The target is 4a-hydroxytetrahydrobiopterin dehydratase.

Target sequence: MIMSLVNDKDIHHSLGKINGWTYINSSIKKVYTFDSYMDSIKFINLLATESEKANHHPDMVVGWCRIEIVYTSHDEGGVTATCLEMAKKADAIYLKN

Starting nanobody, numbered sequentially along its chain: QVQLVESGGALVQPGGSLRLSCAASGRTISNYEVRWYRQAPGKEREWVAYIAARSGRTLYEDSVKGRFTISRDDARNTVYLQMNSLKPEDTAVYYCAANNVEDSVGLTYWGQGTQVTVSS

In silico complex, binder last:
Amino acid sequence: MIMSLVNDKDIHHSLGKINGWTYINSSIKKVYTFDSYMDSIKFINLLATESEKANHHPDMVVGWCRIEIVYTSHDEGGVTATCLEMAKKADAIYLKN
Amino acid sequence: QVQLVESGGALVQPGGSLRLSCAASGRTISNYEVRWYRQAPGKEREWVAYIAARSGRTLYEDSVKGRFTISRDDARNTVYLQMNSLKPEDTAVYYCAANNVEDSVGLTYWGQGTQVTVSS
């Protein structure tokens, strides 16, 4: 099966179209901050629902009012098109508060 | 938050050289990875070059490799794009963009752009 990995060039192009995501360690990541702890937990739950629908889940680091989201495909060994689409969904969830 | 100002864009003949600067203020650029993008009239913005925070590792889009060099001077809080052997196809507004790799509030910071025109 042809792998769905996105090459470095196309990842860098895609980062120019979304806000705040970095490309590091074969992953894309972003940190979200919140005015309240419970808003950050709400964000996690909403993102979890979308992650289940897509069958593609981020790693999450949960701090106080600070959520780090990391997308990579462990099976593919890098960033896939699905990772980039999920990054857009995470941003959309965050902007709705 | 970091503010970025590009400079150095000019009108130049084919085969010429320019050095673009991306000067940062408000925050030190040392923890930021930086990318240059360009946008020609009627085209989508495209990635040109990348430089990592700290390590200084670089990566280039194929059409500029060997002609363009991205570099950083963290002491002067500035990232550069040296452009050699310029071609009419390089005509565009050039933007720098920065992302914090450590203390990530999750924002990409953009400069206003600088116009490069390569024409006889």
């Amino acid at each position: 099966m042809i792998m769905s990995l996105v090459n470095d060039k196309d990842i860098h192009h895609s980062l120019g179209k979304i806000n705040g995501w970095t490309y590091i360690n074969s992953s894309i990541k972003k940190v979200y901050t919140f005015d309240s702890y419970m808003d950050s937990i709400k964000f996690i739950n909403l993102l979890a629902t979308e992650s289940e629908k897509a069958n593609h889940h981020p790693d999450m680091v949960v701090g106080w009012c600070r959520i780090e989201i990391v997308y990579t495909s462990h099976d593919e060994g890098g960033v896939t098109a699905t990772c980039l689409e999920m990054a857009k969904k995470a941003d959309a969830i965050y902007l709705k508060n | 938050q970091v503010q970025l100002v590009e400079s150095g864009g000019a009108l130049v003949q084919p085969g010429g050289s320019l050095r673009l600067s991306c000067a940062a203020s408000g925050r030190t650029i040392s923890n930021y990875e930086v990318r240059w993008y360009r946008q020609a009239p009627g085209k989508e913005r495209e990635w040109v070059a990348y430089i990592a925070a700290r390590s200084g590792r670089t990566l280039y889009e194929d059409s500029v490799k060997g002609r363009f060099t991205i570099s950083r001077d963290d002491a002067r809080n500035t990232v550069y794009l040296q452009m050699n052997s310029l071609k009419p196809e390089d005509t565009a507004v050039y933007y720098c963009a920065a992302n914090n790799v450590e203390d990530s509030v999750g924002l990409t910071y953009w400069g206003q752009g600088t116009q490069v025109t390569v024409s006889s």

All structures and binding outcomes described here are computed predictions, not measurements.

The first mutant changes the binder's serine 104 to glutamate, and predicted binding is stronger. In the CDR3 loop, serine only grazes the target's Val31, while glutamate also brushes its Arg66. Charge attraction may help, although no salt bridge forms and the binder's Asp103 now lies near a like charge, the target's Glu68. This mutant becomes the reference, on which further substitutions are made.

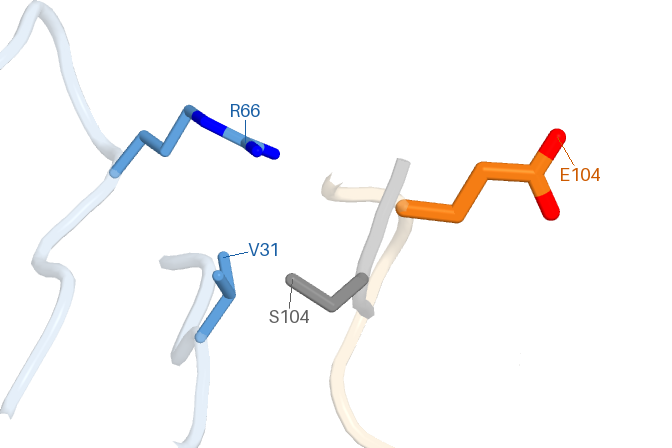
Serine 104 to glutamate beside the target's Val31 and Arg66, with the old side chain gray, the new one orange and target residues blue. Here and below, any dashes link polar atoms that lie close in one sampled model; some don't hold up in repeat predictions, and the text doesn't count them.

Changing asparagine 99 to aspartate and glycine 106 to alanine, both in CDR3, makes the modelled interaction far weaker. In the reference, Asn99 rests against the target's Thr22, and Gly106 shares a backbone hydrogen bond with its Val31. The mutant cannot be placed reliably on the target. Either the new charge or a methyl group crowding the paired backbones could be responsible.

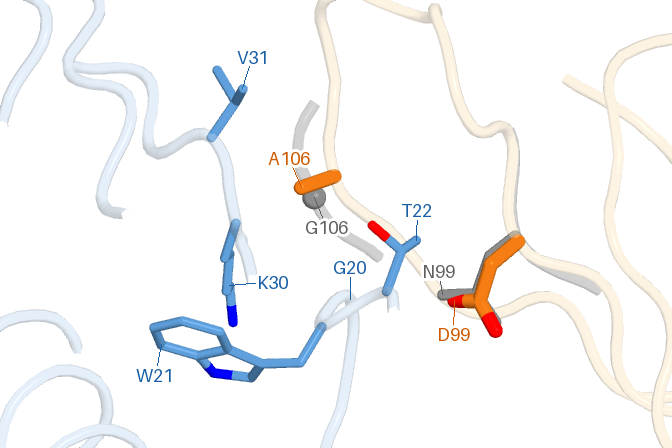
Glycine 106 to alanine and asparagine 99 to aspartate, near the target's Thr22, Lys30 and Val31.

With valine 105 to leucine and glycine 106 to phenylalanine, computed binding goes down sharply. Val105 normally lies against the target's Thr33, next to the backbone bond made by Gly106. Both substitutions add bulk to a stretch that may have little room for it, and no dependable binding arrangement emerges.

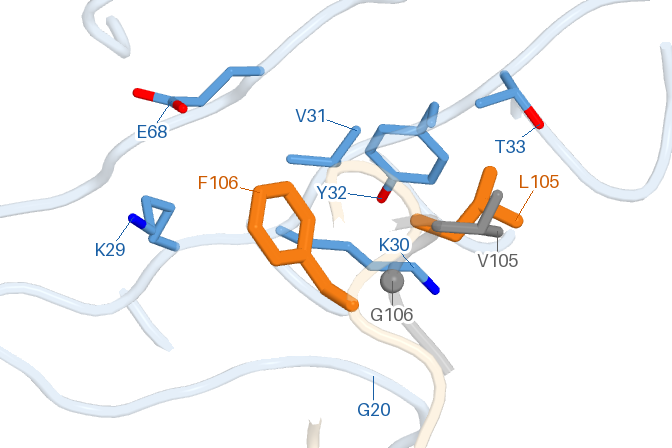
Glycine 106 to phenylalanine and valine 105 to leucine, laid onto the reference pose beside the target's Val31, Tyr32 and Thr33.

Threonine 58 to lysine, together with asparagine 99 to leucine, has a negative predicted effect. Position 58, in CDR2, makes no lasting contact in either form. Leu99 extends the asparagine's contact with the target's Thr22 to Gly20 and Trp21. The binder's Glu33 gains a hydrogen bond to Thr22, but its Arg35 gives up the target's His12 for the Trp21 backbone. The wider packing may not repay this rearrangement.

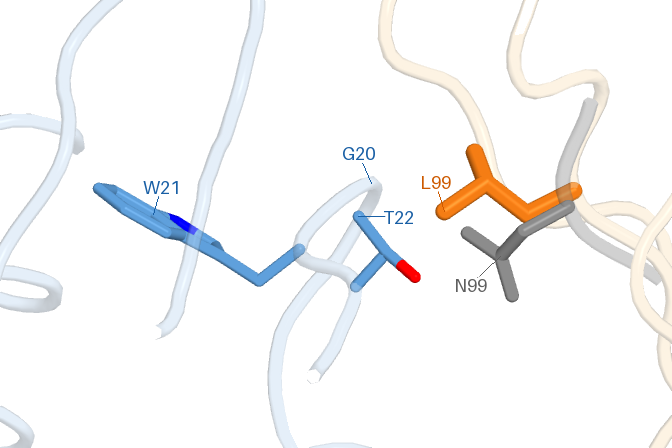
Asparagine 99 to leucine, with the target's Gly20, Trp21 and Thr22.

A mutant carrying glutamate 33 to aspartate and threonine 108 to arginine is far less likely to bind, by the model. Glu33, in CDR1, lightly touches the target's Thr22 and Tyr23. Thr108 ties CDR3 to a target loop, hydrogen bonding through its own backbone to Asn19 and also to the Gly20 backbone. A long arginine may fit poorly there, but the mutant's placement is too uncertain to assign blame.

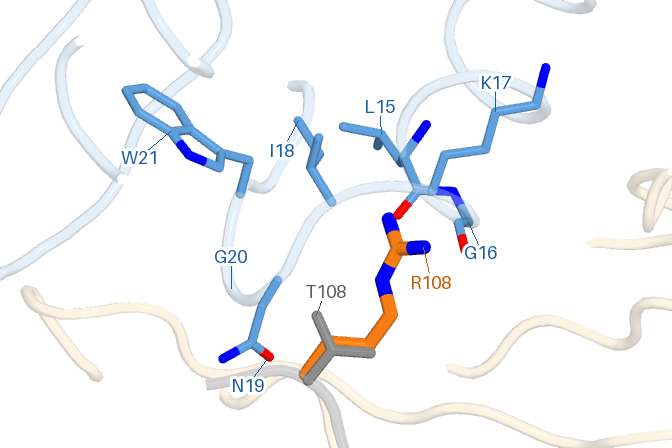
Threonine 108 to arginine, overlaid on the reference pose near target residues Leu15 to Trp21.

Predicted binding is much weaker when asparagine 99 to leucine is paired with valine 105 to serine. The original residues lean on the target's Thr22 and Thr33, respectively, and the mutant yields no trustworthy complex. Serine offers less nonpolar surface than valine, which could compound any disturbance at position 99.

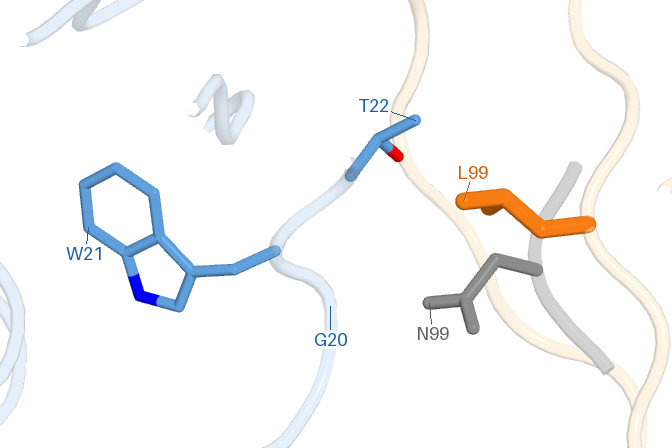
Asparagine 99 to leucine, shown beside target residues Gly20 to Thr22.

On its own, glycine 106 to glutamate has a large negative predicted effect. Gly106 pairs with the backbone of the target's Val31, whereas the mutant finds no clear seat. Since the alanine and phenylalanine mutants fare similarly, albeit with accompanying changes, the likely reading is that this close approach leaves no space for a side chain.

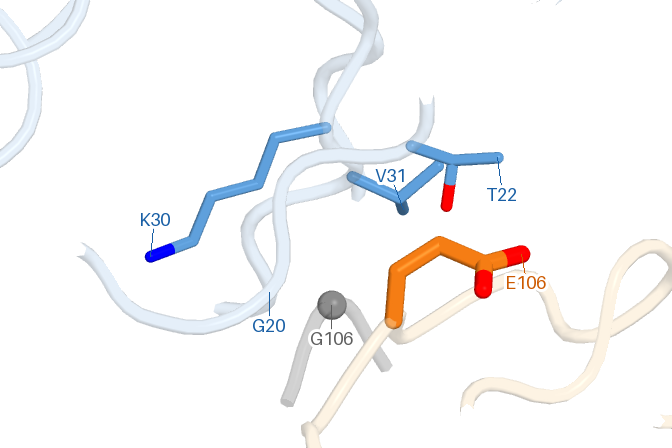
Glycine 106 to glutamate among the target's Gly20, Thr22, Lys30 and Val31.

Tyrosine 50 to phenylalanine and leucine 107 to phenylalanine together make the modelled interaction far stronger. In CDR2, the ring at position 50 sits against the target's His12 with or without its hydroxyl. In CDR3, Leu107 only skims the target's Asn19 and Gly20, whereas Phe107 packs against Asn19, as its neighbour Thr108 now does too. A closer fit to that loop is a plausible cause, though neither substitution is tested alone. Both enter the reference.

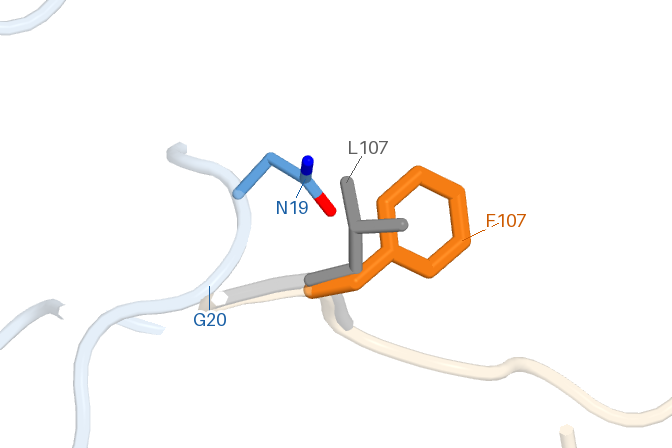
Leucine 107 to phenylalanine, with the target's Asn19 and Gly20.

Computed binding goes down with valine 34 to methionine and phenylalanine 107 to lysine. Neither residue at position 34, in CDR1, keeps contact with the target. Lys107 merely brushes the target's Asn19 and Gly20, and the packing of both Phe107 and Thr108 against Asn19 disappears. New hydrogen bonds from the backbones of the binder's Trp47 and Asp103, to the target's His13 and Arg66 respectively, apparently do not compensate.

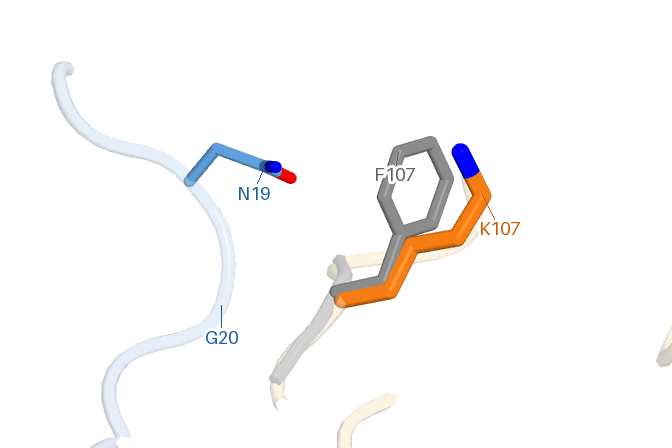
Phenylalanine 107 to lysine beside the target's Asn19 and Gly20.

Returning glutamate 104 to serine leaves predicted binding about the same. Glutamate here grazes the target's Val31, and serine grazes Val31 and Arg66. These faint contacts do not explain why glutamate helps in the starting design yet seems dispensable now. The reference keeps Glu104.

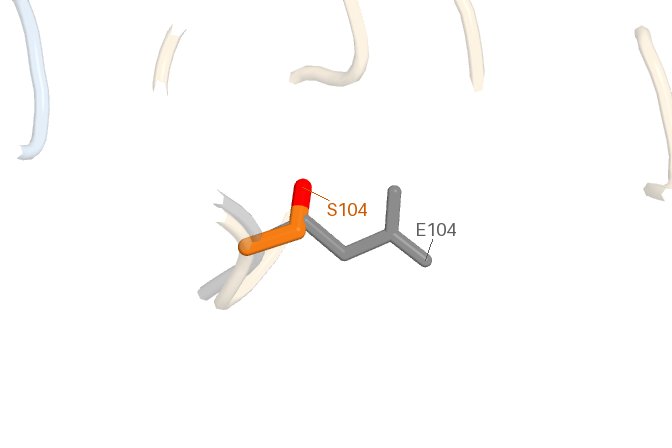
Glutamate 104 to serine, with no target residue near enough to be drawn.

With leucine 59 to glutamine and phenylalanine 107 to glutamine, the nanobody is far more likely to bind, by the model. Leu59, in CDR2, simply rests on the target's Asp8, while Gln59 keeps that contact and hydrogen bonds to both Asp8 and His12. Gln107 trades packing for a hydrogen bond to the target's Asn19. The binder's Thr108 stops packing there, and its Val101 gains a backbone hydrogen bond to the target's Lys29. Amides both donate and accept hydrogen bonds, which probably suits these polar patches. The pair shares the credit and is carried into the reference.

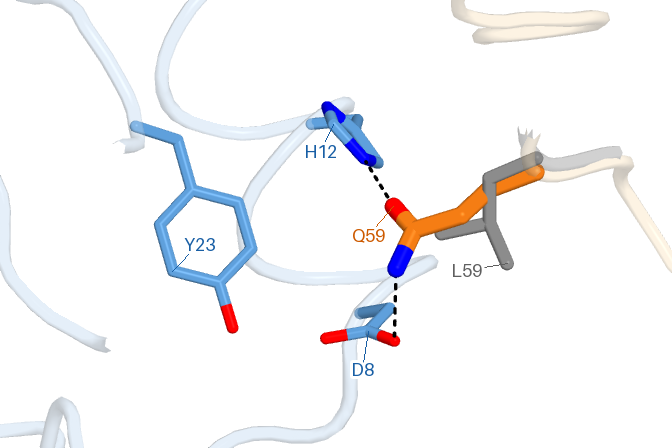
Leucine 59 to glutamine, with the target's Asp8, His12 and Tyr23.

The modelled interaction gets much weaker on changing glutamate 33 to glutamine and threonine 108 to methionine. Glu33 now lies on the target's Thr22 and hydrogen bonds to its Tyr23 backbone, while Thr108 holds the target's Asn19 and Gly20. The mutant has no reliable placement. Losing the threonine hydroxyl is one reasonable explanation, and losing the charge at position 33 is another.

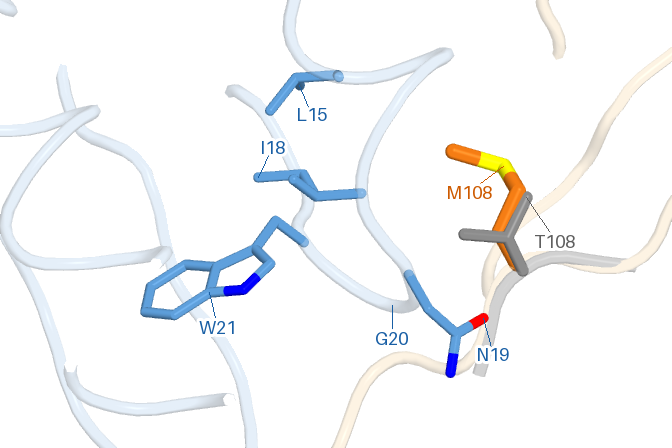
Threonine 108 to methionine, superimposed on the reference pose near the target's Asn19, Gly20 and Trp21.

For glutamine 59 to leucine combined with glutamine 107 to lysine, the predicted effect is strongly negative. Leu59 still touches the target's Asp8 but offers no hydrogen bond to it or to His12, and Lys107 loses the bond to the target's Asn19. The binder's Val101 also lets go of the target's Thr22 and Lys29. Contact alone seems a poor replacement for the two amides.

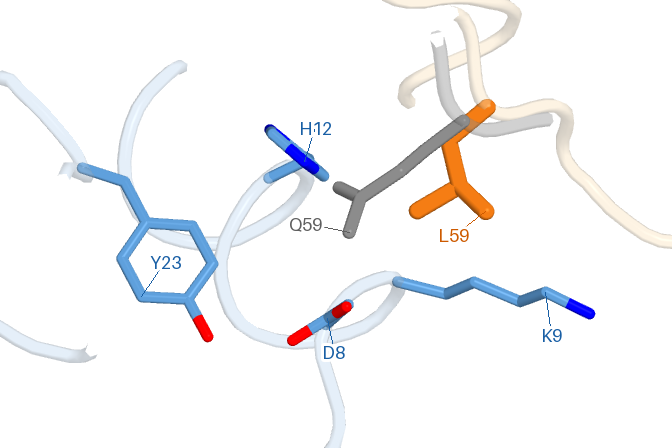
Glutamine 59 to leucine near the target's Asp8, Lys9, His12 and Tyr23.

Arginine 35 to tyrosine, with glutamine 59 to lysine, sends computed binding steeply down. Arg35, in CDR1, and Gln59 both hydrogen bond to the target's His12, and the arginine packs against it as well. Replacing two partners of one histidine at once may be why no convincing complex forms.

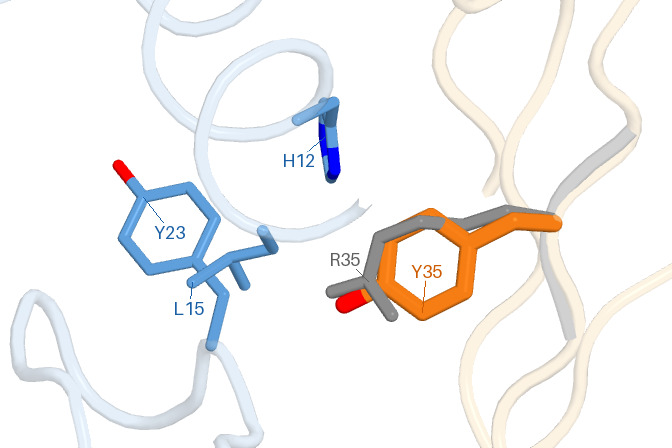
Arginine 35 to tyrosine, laid onto the reference pose beside the target's His12, Leu15 and Tyr23.

When asparagine 99 to leucine accompanies glutamine 107 to lysine, predicted binding is far weaker. The substitutions affect the contact with the target's Thr22 and the hydrogen bond to its Asn19, and the mutant's position is left uncertain. Every mutant containing Leu99 or Lys107 falls below its reference, though neither substitution appears alone.

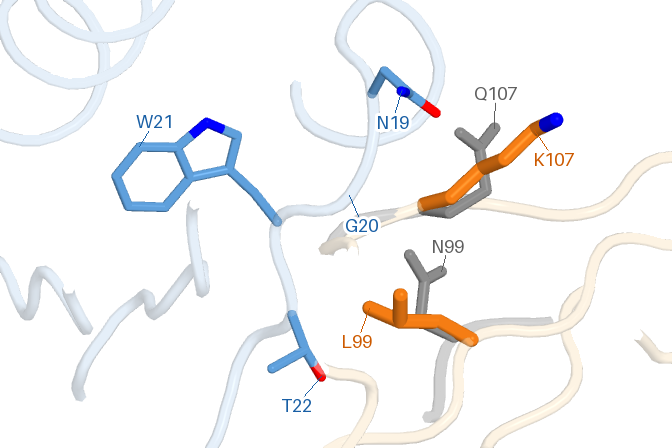
Asparagine 99 to leucine and glutamine 107 to lysine, with target residues Asn19 to Thr22.

The single substitution of glutamine 59 to lysine weakens the modelled interaction. Lysine forms a salt bridge with the target's Asp8 in place of glutamine's hydrogen bonds to Asp8 and His12. Elsewhere, the binder's Glu61 loses its salt bridge to the target's Lys9, and Val101 leaves the target's Thr22. A complementary charge thus appears to be worth less here than the network it displaces.

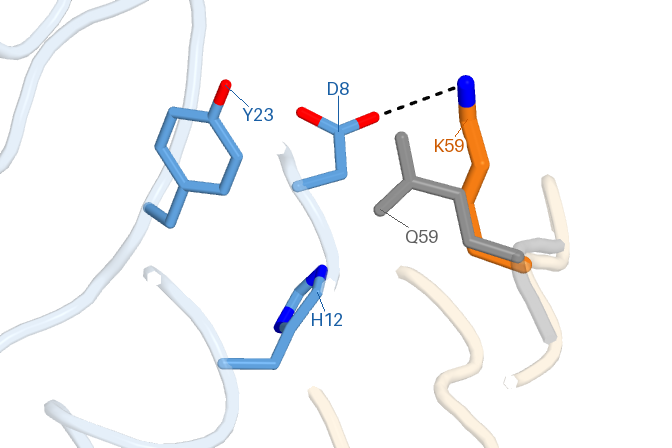
Glutamine 59 to lysine beside the target's Asp8, His12 and Tyr23.

Computed binding is essentially unchanged by glutamine 59 to asparagine with valine 101 to asparagine. The shorter Asn59 bonds to the target's Asp8 but no longer to His12. In CDR3, Asn101 hydrogen bonds to the target's Thr22 and to the backbones of Gly20, Lys29 and Val31, and it packs more widely than valine. The binder's Glu102 gains a salt bridge to the target's Lys29, and Glu104 a backbone hydrogen bond to the target's Arg66. Gains in one place may offset a loss in the other, and the reference is retained.

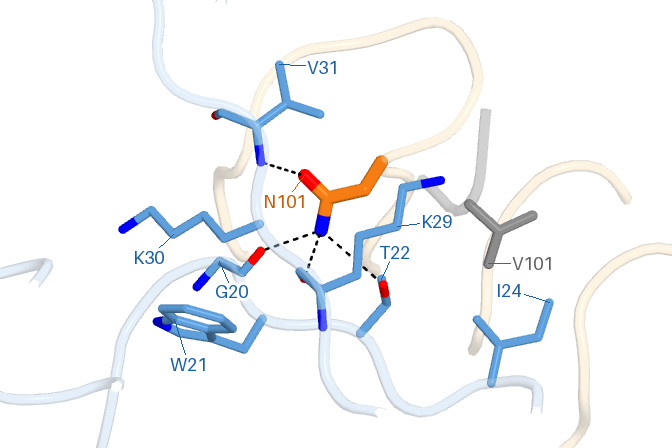
Valine 101 to asparagine among the target's Gly20, Thr22, Lys29, Lys30 and Val31.

The best design overall carries tyrosine 50 to phenylalanine, leucine 59 to glutamine, serine 104 to glutamate and leucine 107 to glutamine. Its interface is confidently modelled, and its predicted binding is far stronger than that of the starting nanobody.

Final sequence: QVQLVESGGALVQPGGSLRLSCAASGRTISNYEVRWYRQAPGKEREWVAFIAARSGRTQYEDSVKGRFTISRDDARNTVYLQMNSLKPEDTAVYYCAANNVEDEVGQTYWGQGTQVTVSS

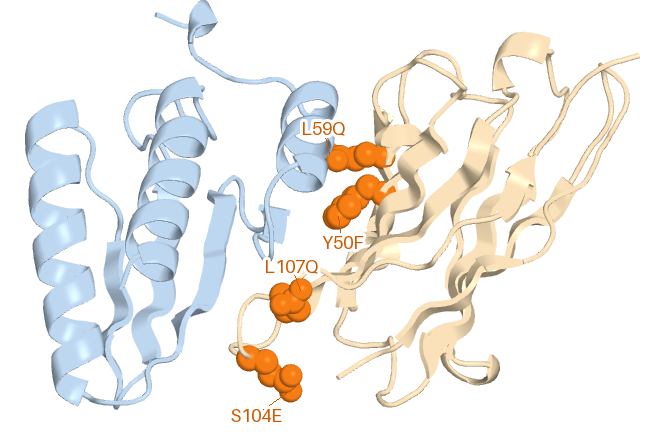
The whole final complex, with the target pale blue, the binder pale orange and the side chains that differ from the start as orange spheres.

The predictions favor a binder that holds both the target's helix and the adjoining loop and strands. On the helix, the target's His12 is surrounded by the binder's Arg35, Tyr37, Trp47, Phe50 and Gln59, a mix of aromatic packing and hydrogen bonds. Position 59 is best served by a neutral amide, with glutamine reaching both Asp8 and His12. From the framework, Glu44 and Glu61 pair with the target's Lys17 and Lys9, and Trp110 covers its Gly16, though these positions are untested.

Along the loop and strands, the predictions favor glycine at 106 for backbone pairing with the target's Val31, glutamine at 107 for its Asn19, and threonine at 108 for its Asn19 and Gly20. They also support keeping the binder's Glu33, Asn99 and Val105, while position 104 is more tolerant. The changes to avoid are a side chain at 106, lysine at 59 or 107, leucine at 99, tyrosine at 35 and long side chains at 108. Of these warnings, only those at 59 and 106 are backed by single substitutions. Throughout, well-placed hydrogen bonds and a close backbone fit appear to count for more than added contacts or charge alone.